The target was a bacterial rhodanese domain-containing protein, with this sequence: MAIEQITPGIASEQMEDSTNPAIYLDVRTVEEYEAGHPEGAYNVPVMVRDESGQMVPNPDFKEKVEKIFPKTKRLVIGCMAGGRSQKACQILEAAGFESLANVQGGYGGTRDPSGFIAMKGWSQEGLPIESGNPPGRAYTG

Its site centred on a loop and helix running from Cys79 to Ile91, where small residues left backbone accessible beside the positively charged Arg84 and Lys87. A largely nonpolar patch around Met47, Val56 and Pro57 flanked this stretch, as did a loop from Gly109 to Gly115.

The starting design was a helical minibinder of 80 residues: QNLKEFILSEEFKELMGEAFKIFFESNDYEKTAKFLKKFRKVILEKYPEEFEKYKKKYGFPSEEELLDDLMYYFYKYYYQ

Predicted starting complex, target first:
């Protein structure tokens, strides 16, 4: 099944839905999340650095998400541009999560080969942001 | 040729295309880790100066952001 692709604006609207509010799951690193993230977002990194500094999959990613959210919860999943979050969606879909969307453009947006913004991210749309490691939503890896 | 033009090139597709397919289709830890290492190595070795410029444009932490952006571009235009 193809993973639904949505814009940051649509993700924000779904998070404000009065009946079934979506949760923004930020799958970037702890450092990226701390520096700035969508208001209300949870953080579970899909990739982490190993002892040598090399990015590797987070072996606990699926388990950590399953501990926080029931598989019926609407998750709108974002990273910096959309690549890591696409992979995160595939992992969670395989784990039985029923309502997933990838946030196209993520937090920071995408650029074309000439360097111009090809797709605006959450931070470029002027949507609500916060920073730091709020208890209950920050990653406790 | 710049980094993004390289990522969109037939040369890159021939070099990394099957690895990307495995990466997006497999949840195996070792295969995913091997892919991430190869992807980073190819980019850093071939375009070290452009990699640094990209880091500056996207802020902190730029390596993760760059790889994430390039992975999405490749997925959008070549994997599907």
């Amino acid at each position: 099944m193809a993973i639904e692709q949505i814009t940051p604006g649509i993700a924000s609207e779904q998070m404000e839905d009065s009946t079934n509010p979506a949760i923004y799951l930020d799958v970037r690193t702890v450092e990226e999340y701390e520096a700035g993230h969508p208001e209300g977002a949870y953080n579970v990194p899909v990739m982490v650095r190993d002892e040598s500094g090399q990015m590797v999959p987070n072996p606990d990613f699926k388990e950590k998400v399953e501990k926080i959210f029931p598989k019926t919860k609407r998750l709108v999943i974002g990273c910096m541009a959309g690549g890591r979050s696409q992979k995160a969606c595939q992992i969670l879909e395989a784990a039985g999560f029923e309502s997933l969307a990838n946030v196209q453009g993520g937090y920071g947006g995408t650029r074309d080969p000439s360097g111009f913004i090809a797709m605006k991210g959450w931070s470029q749309e002027g949507l609500p942001i916060e920073s730091g490691n709020p208890p209950g939503r920050a990653y406790t890896g | 040729q710049n980094l993004k033009e390289f990522i969109l090139s037939e040369e890159f597709k021939e070099l990394m295309g099957e690895a990307f397919k495995i990466f997006f289709e497999s949840n195996d830890y070792e295969k995913t880790a091997k892919f991430l290492k190869k992807f980073r190595k190819v980019i850093l070795e071939k375009y070290p100066e452009e990699f640094e410029k990209y880091k500056k444009k996207y802020g902190f932490p730029s390596e993760e952001e760059l790889l994430d952006d390039l992975m999405y571009y490749f997925y959008k235009y070549y994997y599907q």

Each round applied substitutions to the reference, meaning the best design so far. All structures and binding changes came from computation on predicted interfaces, and none was measured.

## Round 1

When Glu65→Phe/Met71→Asp was introduced, predicted binding became much looser. In the binder's fifth helix, Glu65 had rested on target Met80 near the like-charged Glu32, and Met71 had covered target Gly83. The variant could not be placed reliably. Burying a carboxylate against glycine may have been costly, but that effect could not be separated from the new phenylalanine's.

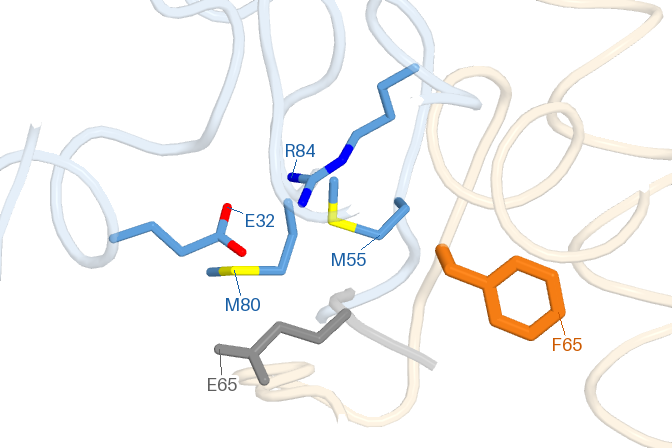
Glu65→Phe laid onto the earlier pose, with the old side chain gray, the new one orange, and target Glu32, Met55, Met80 and Arg84 blue. These views use one predicted model apiece and draw its polar contacts as dashes; the discussion ignores those that don't recur across predictions.

## Round 2

Ala33→Trp/Glu65→Phe on this target meant a large predicted impairment. Binder Ala33, in the third helix, had fitted against target Val56 and Pro57, where an indole may have lacked room. No dependable complex emerged, and Phe65, shared with the previous variant, was equally suspect.

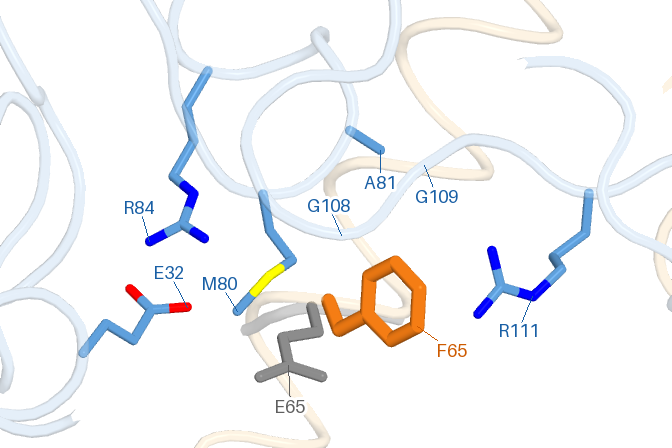
Glu65→Phe among target residues including Glu32, Met80, Arg84 and Arg111.

## Round 3

The Phe23→Tyr/Lys57→Glu variant's predicted affinity sank far below the reference. Binder Phe23, in the second helix, had lain against target Met47 and Lys87, its backbone hydrogen-bonded to the lysine, while binder Lys57 had no lasting target partner. The new arrangement was uncertain, so either a buried hydroxyl or the charge reversal could have been responsible.

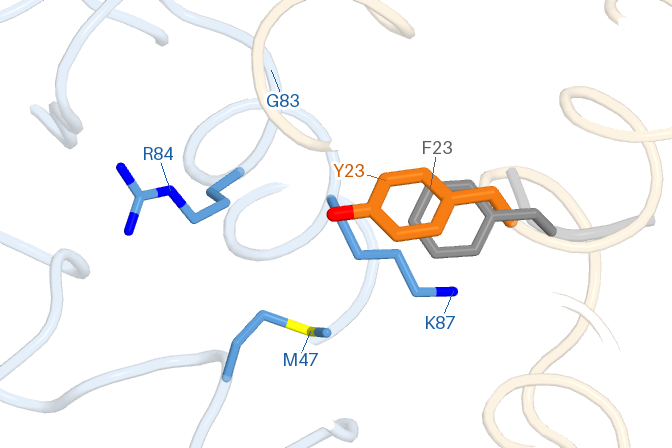
Phe23→Tyr beside target Met47, Gly83, Arg84 and Lys87.

## Round 4

Giving the binder Asn2→Asp/Lys4→Phe/Tyr29→Asp/Leu36→Phe resulted in a predicted loss of binding. Binder Asn2 and Lys4 had hydrogen-bonded to the backbone of target Pro113 and Arg111, respectively. In the third helix, Tyr29 had covered target Pro57 and Pro59, and Leu36 target Met47 and Val56. Aspartate seemed a poor partner for prolines, though without a trustworthy structure no single cause emerged.

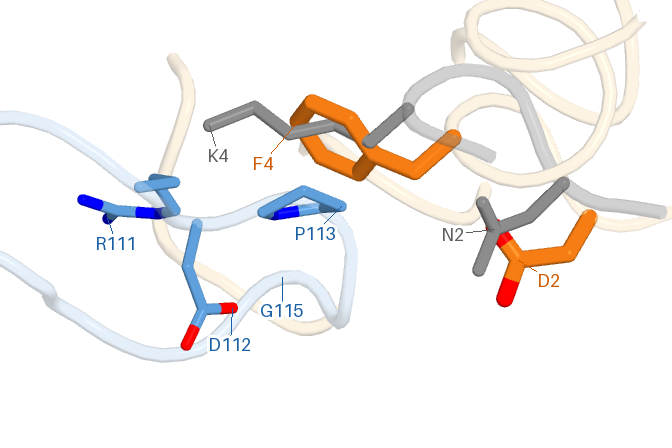
Lys4→Phe and Asn2→Asp near target Arg111, Asp112, Pro113 and Gly115.

## Round 5

With Tyr29→Leu/Met71→Thr/Tyr75→Leu introduced, modelled binding was far looser. Besides the binder's packing through Tyr29 and Met71, this altered Tyr75, which had both leaned on and hydrogen-bonded to target Gln86. The variant found no convincing position, perhaps because the shorter side chains no longer reached their partners.

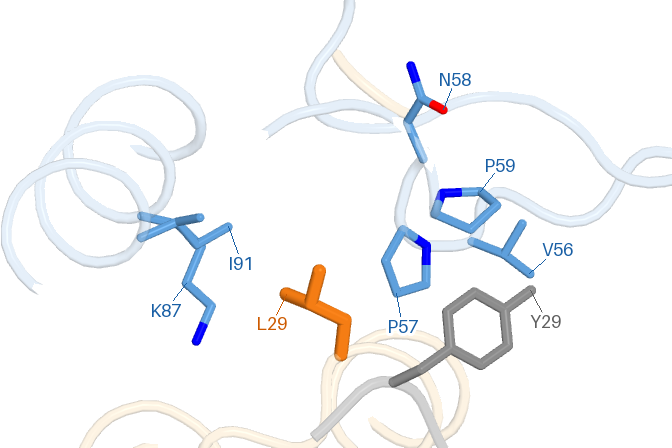
Tyr29→Leu overlaid on the earlier pose, near target Val56, Pro57, Pro59 and Ile91.

## Round 6

For Thr32→Tyr/Tyr75→Asn, the prediction was a severe impairment. Binder Thr32 had sat against target Pro57, and binder Tyr75 against target Gln86. The new contacts could not be established. Tyrosine may have crowded the proline, while asparagine, although able to hydrogen-bond, lacked the reach and flat face of the ring it replaced.

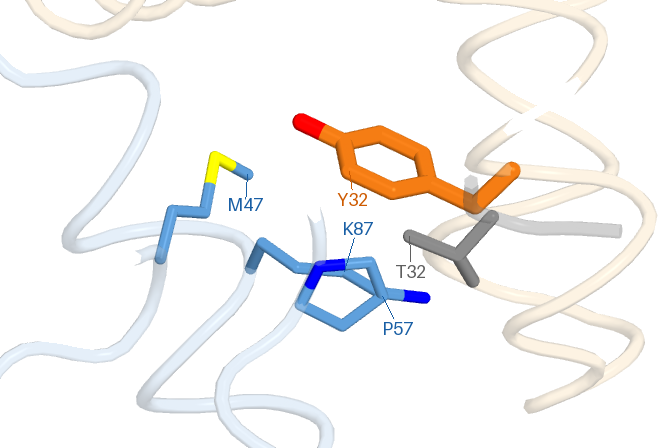
Thr32→Tyr placed on the earlier pose, with target Met47, Pro57 and Lys87.

## Round 7

The computed affinity of Asp69→Ser/Met71→Gly fell well below the reference. Binder Asp69 had only grazed target Ala81 and Gly109 to Arg111. Glycine at binder position 71 removed the side chain covering target Gly83 and could also have destabilised the fifth helix, a plausible explanation that no reliable structure was available to support.

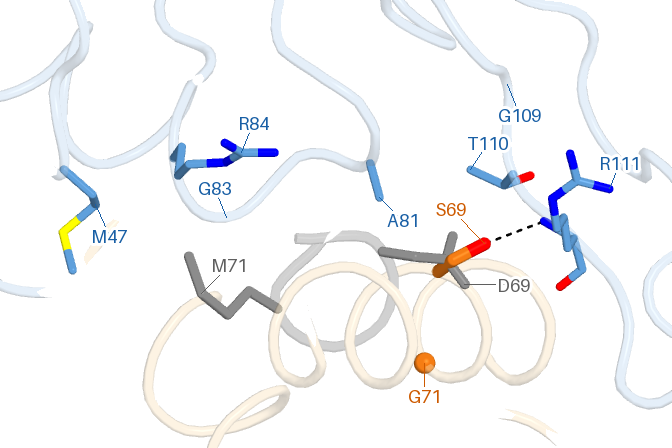
Asp69→Ser and Met71→Gly with target residues including Ala81, Gly83, Arg84 and Thr110.

## Round 8

Once the binder took on Asn2→Glu/Tyr29→Leu/Tyr72→Glu/Tyr75→Glu, the expected result was a large loss of binding. Binder Tyr72 had contacted target Gly82 and Thr110 and hydrogen-bonded to target Gln104. Its ring disappeared along with those facing target Pro57 and Gln86, and the placement became uncertain. Lost packing and the cost of stripping water from glutamates could both have contributed.

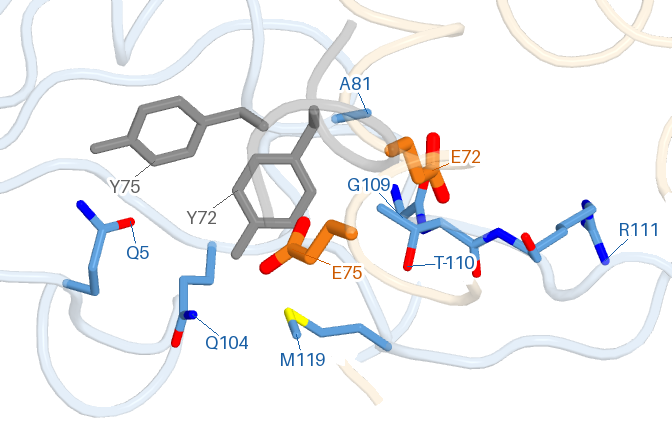
Tyr72→Glu and Tyr75→Glu superimposed on the earlier pose, with target Gln5, Ala81, Gln104 and Thr110.

## Round 9

Introducing Lys4→Phe/Glu65→Asn/Asp69→Leu/Tyr72→Trp gave tighter predicted binding. Binder Asn65 stayed on target Met80 and replaced a like-charge encounter with a hydrogen bond to target Glu32. Leu69 settled against target Ala81 and Thr110, which aspartate had only brushed. Trp72 lay against target Gln5, Gly82 and Gln104, giving up tyrosine's hydrogen bond and its Thr110 contact.

Binder Phe4 kept target Pro113 but lost the bond to Arg111, and binder Tyr58 gained target Gly115. Relieved repulsion and fuller nonpolar packing plausibly outweighed the lost bonds, although no substitution was isolated. All four were carried forward as the new reference.

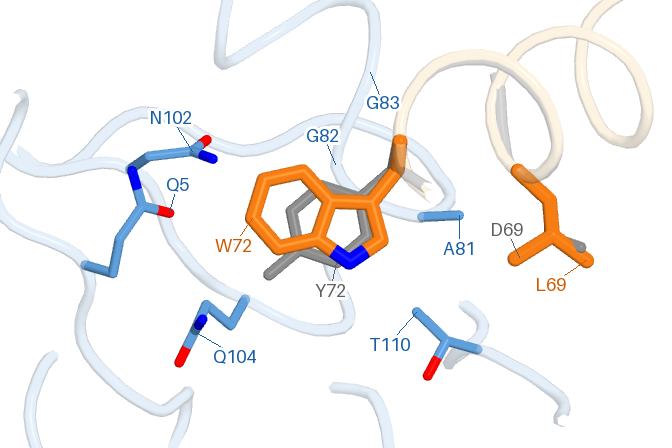
Tyr72→Trp and Asp69→Leu beside target Gln5, Ala81, Gly82, Gln104 and Thr110.

## Round 10

Phe4→Met/Leu36→Lys/Glu64→Asp/Trp72→Leu amounted to a large computed impairment. Binder Glu64 had formed a salt bridge with target Arg49 and rested on target Met55, and aspartate may have been too short to do likewise. Lys36 brought charge to a position facing target Met47 and Val56, while Leu72 offered less surface than tryptophan. With the complex unresolved, these remained inferences.

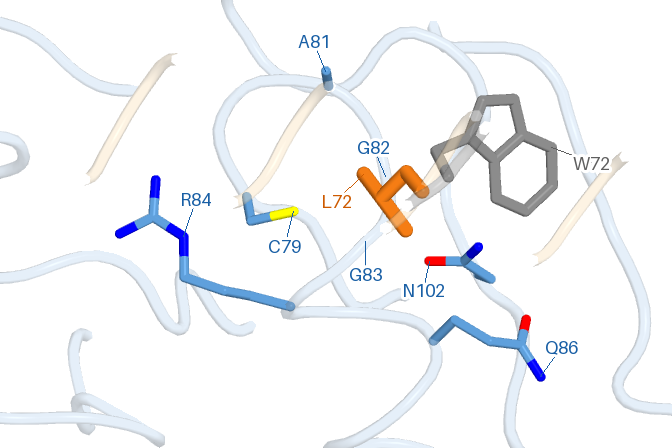
Trp72→Leu laid onto the earlier pose, near target Ala81, Gly82, Gly83 and Asn102.

## Round 11

The Phe4→Thr/Arg40→Thr/Tyr58→Leu/Trp72→Tyr variant's modelled affinity dropped far beneath the reference. The binder lost the rings that had met target Pro113, through Phe4, and target Arg111 and Gly115, through Tyr58. Its Arg40 had scarcely reached target Gln54. No clear binding mode remained. Since the starting design had docked with Tyr72, that reversion alone seemed an incomplete explanation.

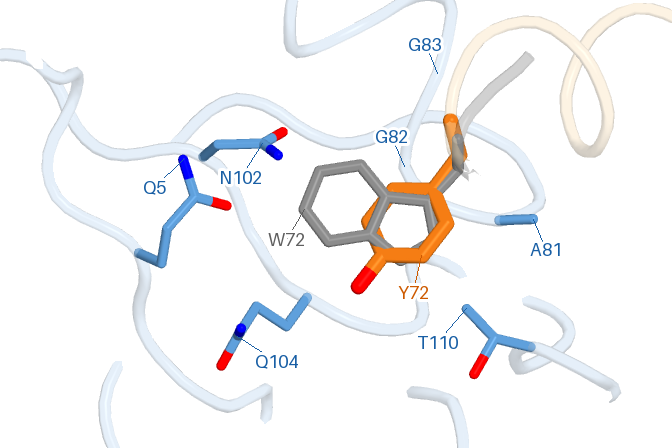
Trp72→Tyr with target residues including Gln5, Gly82, Gln104 and Thr110.

## Round 12

Giving the binder Thr32→Asp/Tyr58→Phe brought a predicted improvement in binding. Asp32 kept the contact with target Pro57 and added a salt bridge to target Lys87. Phe58, in the fourth helix, still lay against target Arg111 and Gly115, and its backbone hydrogen-bonded to that arginine.

Binder Tyr54 also reached target Pro113 and binder Lys57 bonded to the backbone of target Ser114, while Trp72 lost touch with target Gln5. The charge pair, the closer fit along the loop, or both could have explained the gain. Both substitutions entered the reference.

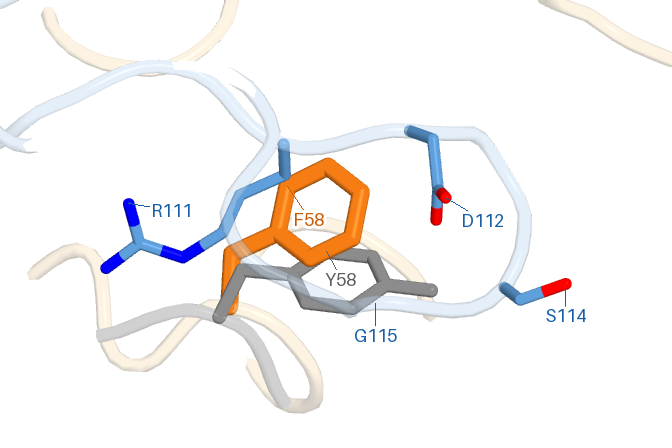
Tyr58→Phe beside target Arg111, Asp112, Ser114 and Gly115.

## Round 13

When Asn65→Asp/Tyr75→Phe/Tyr79→Gln was introduced, predicted binding held about steady. Binder Asp65 exchanged the hydrogen bond with target Glu32 for a like-charge approach, but gained a possibly compensating salt bridge to target Arg84. Phe75 stayed against target Gln86 without a hydrogen bond, suggesting that the ring mattered more than the hydroxyl. Gln79 lost only a marginal contact with target Gln90. The reference was unchanged.

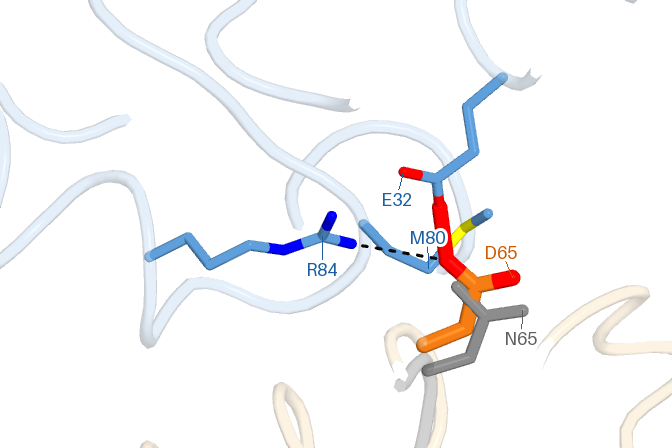
Asn65→Asp with target Glu32, Met80 and Arg84.

## Round 14

For Phe24→Ala/Ser26→Lys/Leu36→Tyr/Asn65→His, the prediction was impaired binding. Binder Ala24 lost the ring's contacts with target Gln86, Lys87 and Gln90, and Lys26 lost the backbone bond to target Lys87. Tyr36 kept target Met47 but traded Val56 and Pro57 for Met55, while His65 preserved asparagine's contacts.

Elsewhere, binder Phe23 left target Met47 and binder Lys37 left target Gln54. New contacts through binder Tyr29, Asp32 and Lys57 apparently did not make up for these losses, and the variant was not kept.

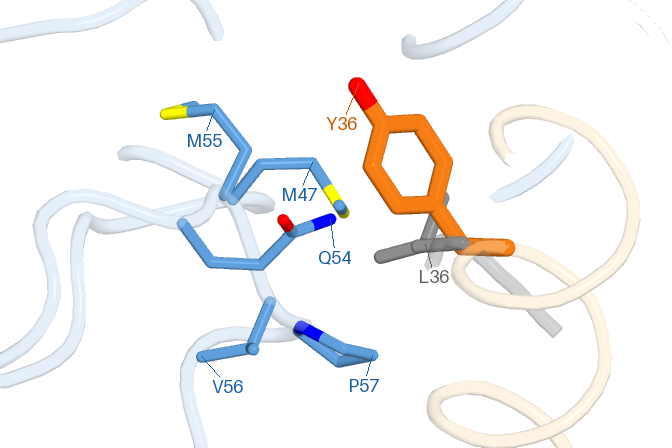
Leu36→Tyr beside target Met47, Gln54, Met55, Val56 and Pro57.

## Round 15

The Arg40→Lys/Phe60→Tyr/Tyr77→Lys variant's predicted affinity rose above the reference. In the loop before the binder's fifth helix, Phe60 had only skimmed target Arg111, whereas Tyr60 rested on target Met80. Binder position 40 remained marginal at target Gln54, position 77 had no lasting target contact, and Leu36 lost target Pro57. Methionine pairs well with aromatic rings, making Tyr60 a plausible contributor, though it was never tested alone. All three were carried forward.

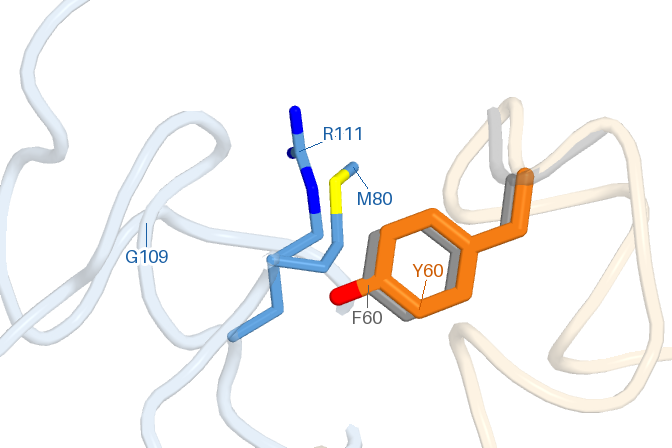
Phe60→Tyr near target Met80, Gly109 and Arg111.

## Round 16

Once the binder took on Met71→Tyr/Tyr73→Leu, the computed result was a heavy loss of binding. Tyr71 still covered target Gly83, but Leu73 could not keep tyrosine's hydrogen bond to the backbone of target Arg111. Binder Phe23 also lost target Met47, and binder Phe24 lost target Gln86 and Lys87. The bulkier residue at 71 may have displaced the second helix, although the missing bond could also have mattered.

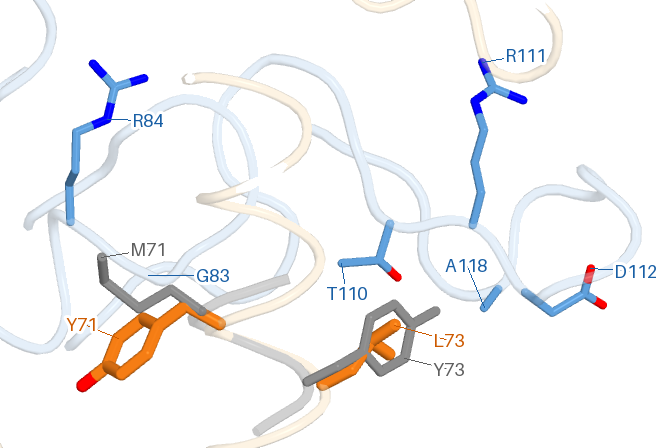
Met71→Tyr and Tyr73→Leu with target residues including Gly83, Arg84, Thr110 and Arg111.

## The resulting design

The best design came from round 15 and was predicted to bind far better than the start. It carried Lys4→Phe/Thr32→Asp/Arg40→Lys/Tyr58→Phe/Phe60→Tyr/Glu65→Asn/Asp69→Leu/Tyr72→Trp/Tyr77→Lys.

Its sequence was: QNLFEFILSEEFKELMGEAFKIFFESNDYEKDAKFLKKFKKVILEKYPEEFEKYKKKFGYPSEENLLDLLMWYFYKKYYQ

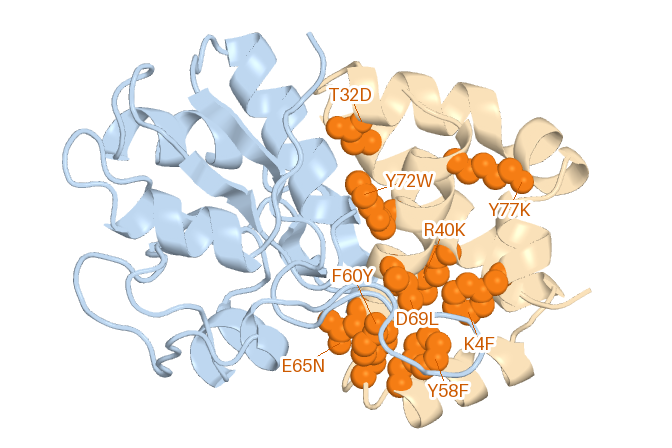
The whole final complex, with the target pale blue, the binder pale orange and side chains that differ from the start as orange spheres.

## What the predictions favored

The favored designs held the binder's fifth helix against the target's central loop. Binder Asp68, never varied, hydrogen-bonded to the target backbone from Met80 to Arg84 and paired with Arg84's charge. Around it, the predictions favored leucine at 69, methionine at 71, tryptophan at 72, tyrosine at 73 and an aromatic ring at 75. Position 65 suited a compact polar residue, with asparagine and aspartate faring similarly.

On the flanks, they favored binder rings at 23, 24 and 29 against the target's nonpolar patch and helix, leucine at 36, and acids at 32 and 64 facing target Lys87 and Arg49, respectively. Binder aromatics at 4, 54 and 58 lined the target loop around Pro113, and tyrosine at 60 met target Met80.

The changes to avoid in the binder were replacing Met71, removing the rings at 24, 29, 72 or 75, placing phenylalanine at 65, and adding bulk or charge at 36. Because every round combined substitutions, these preferences rested on contacts and recurring patterns, with no position tested alone.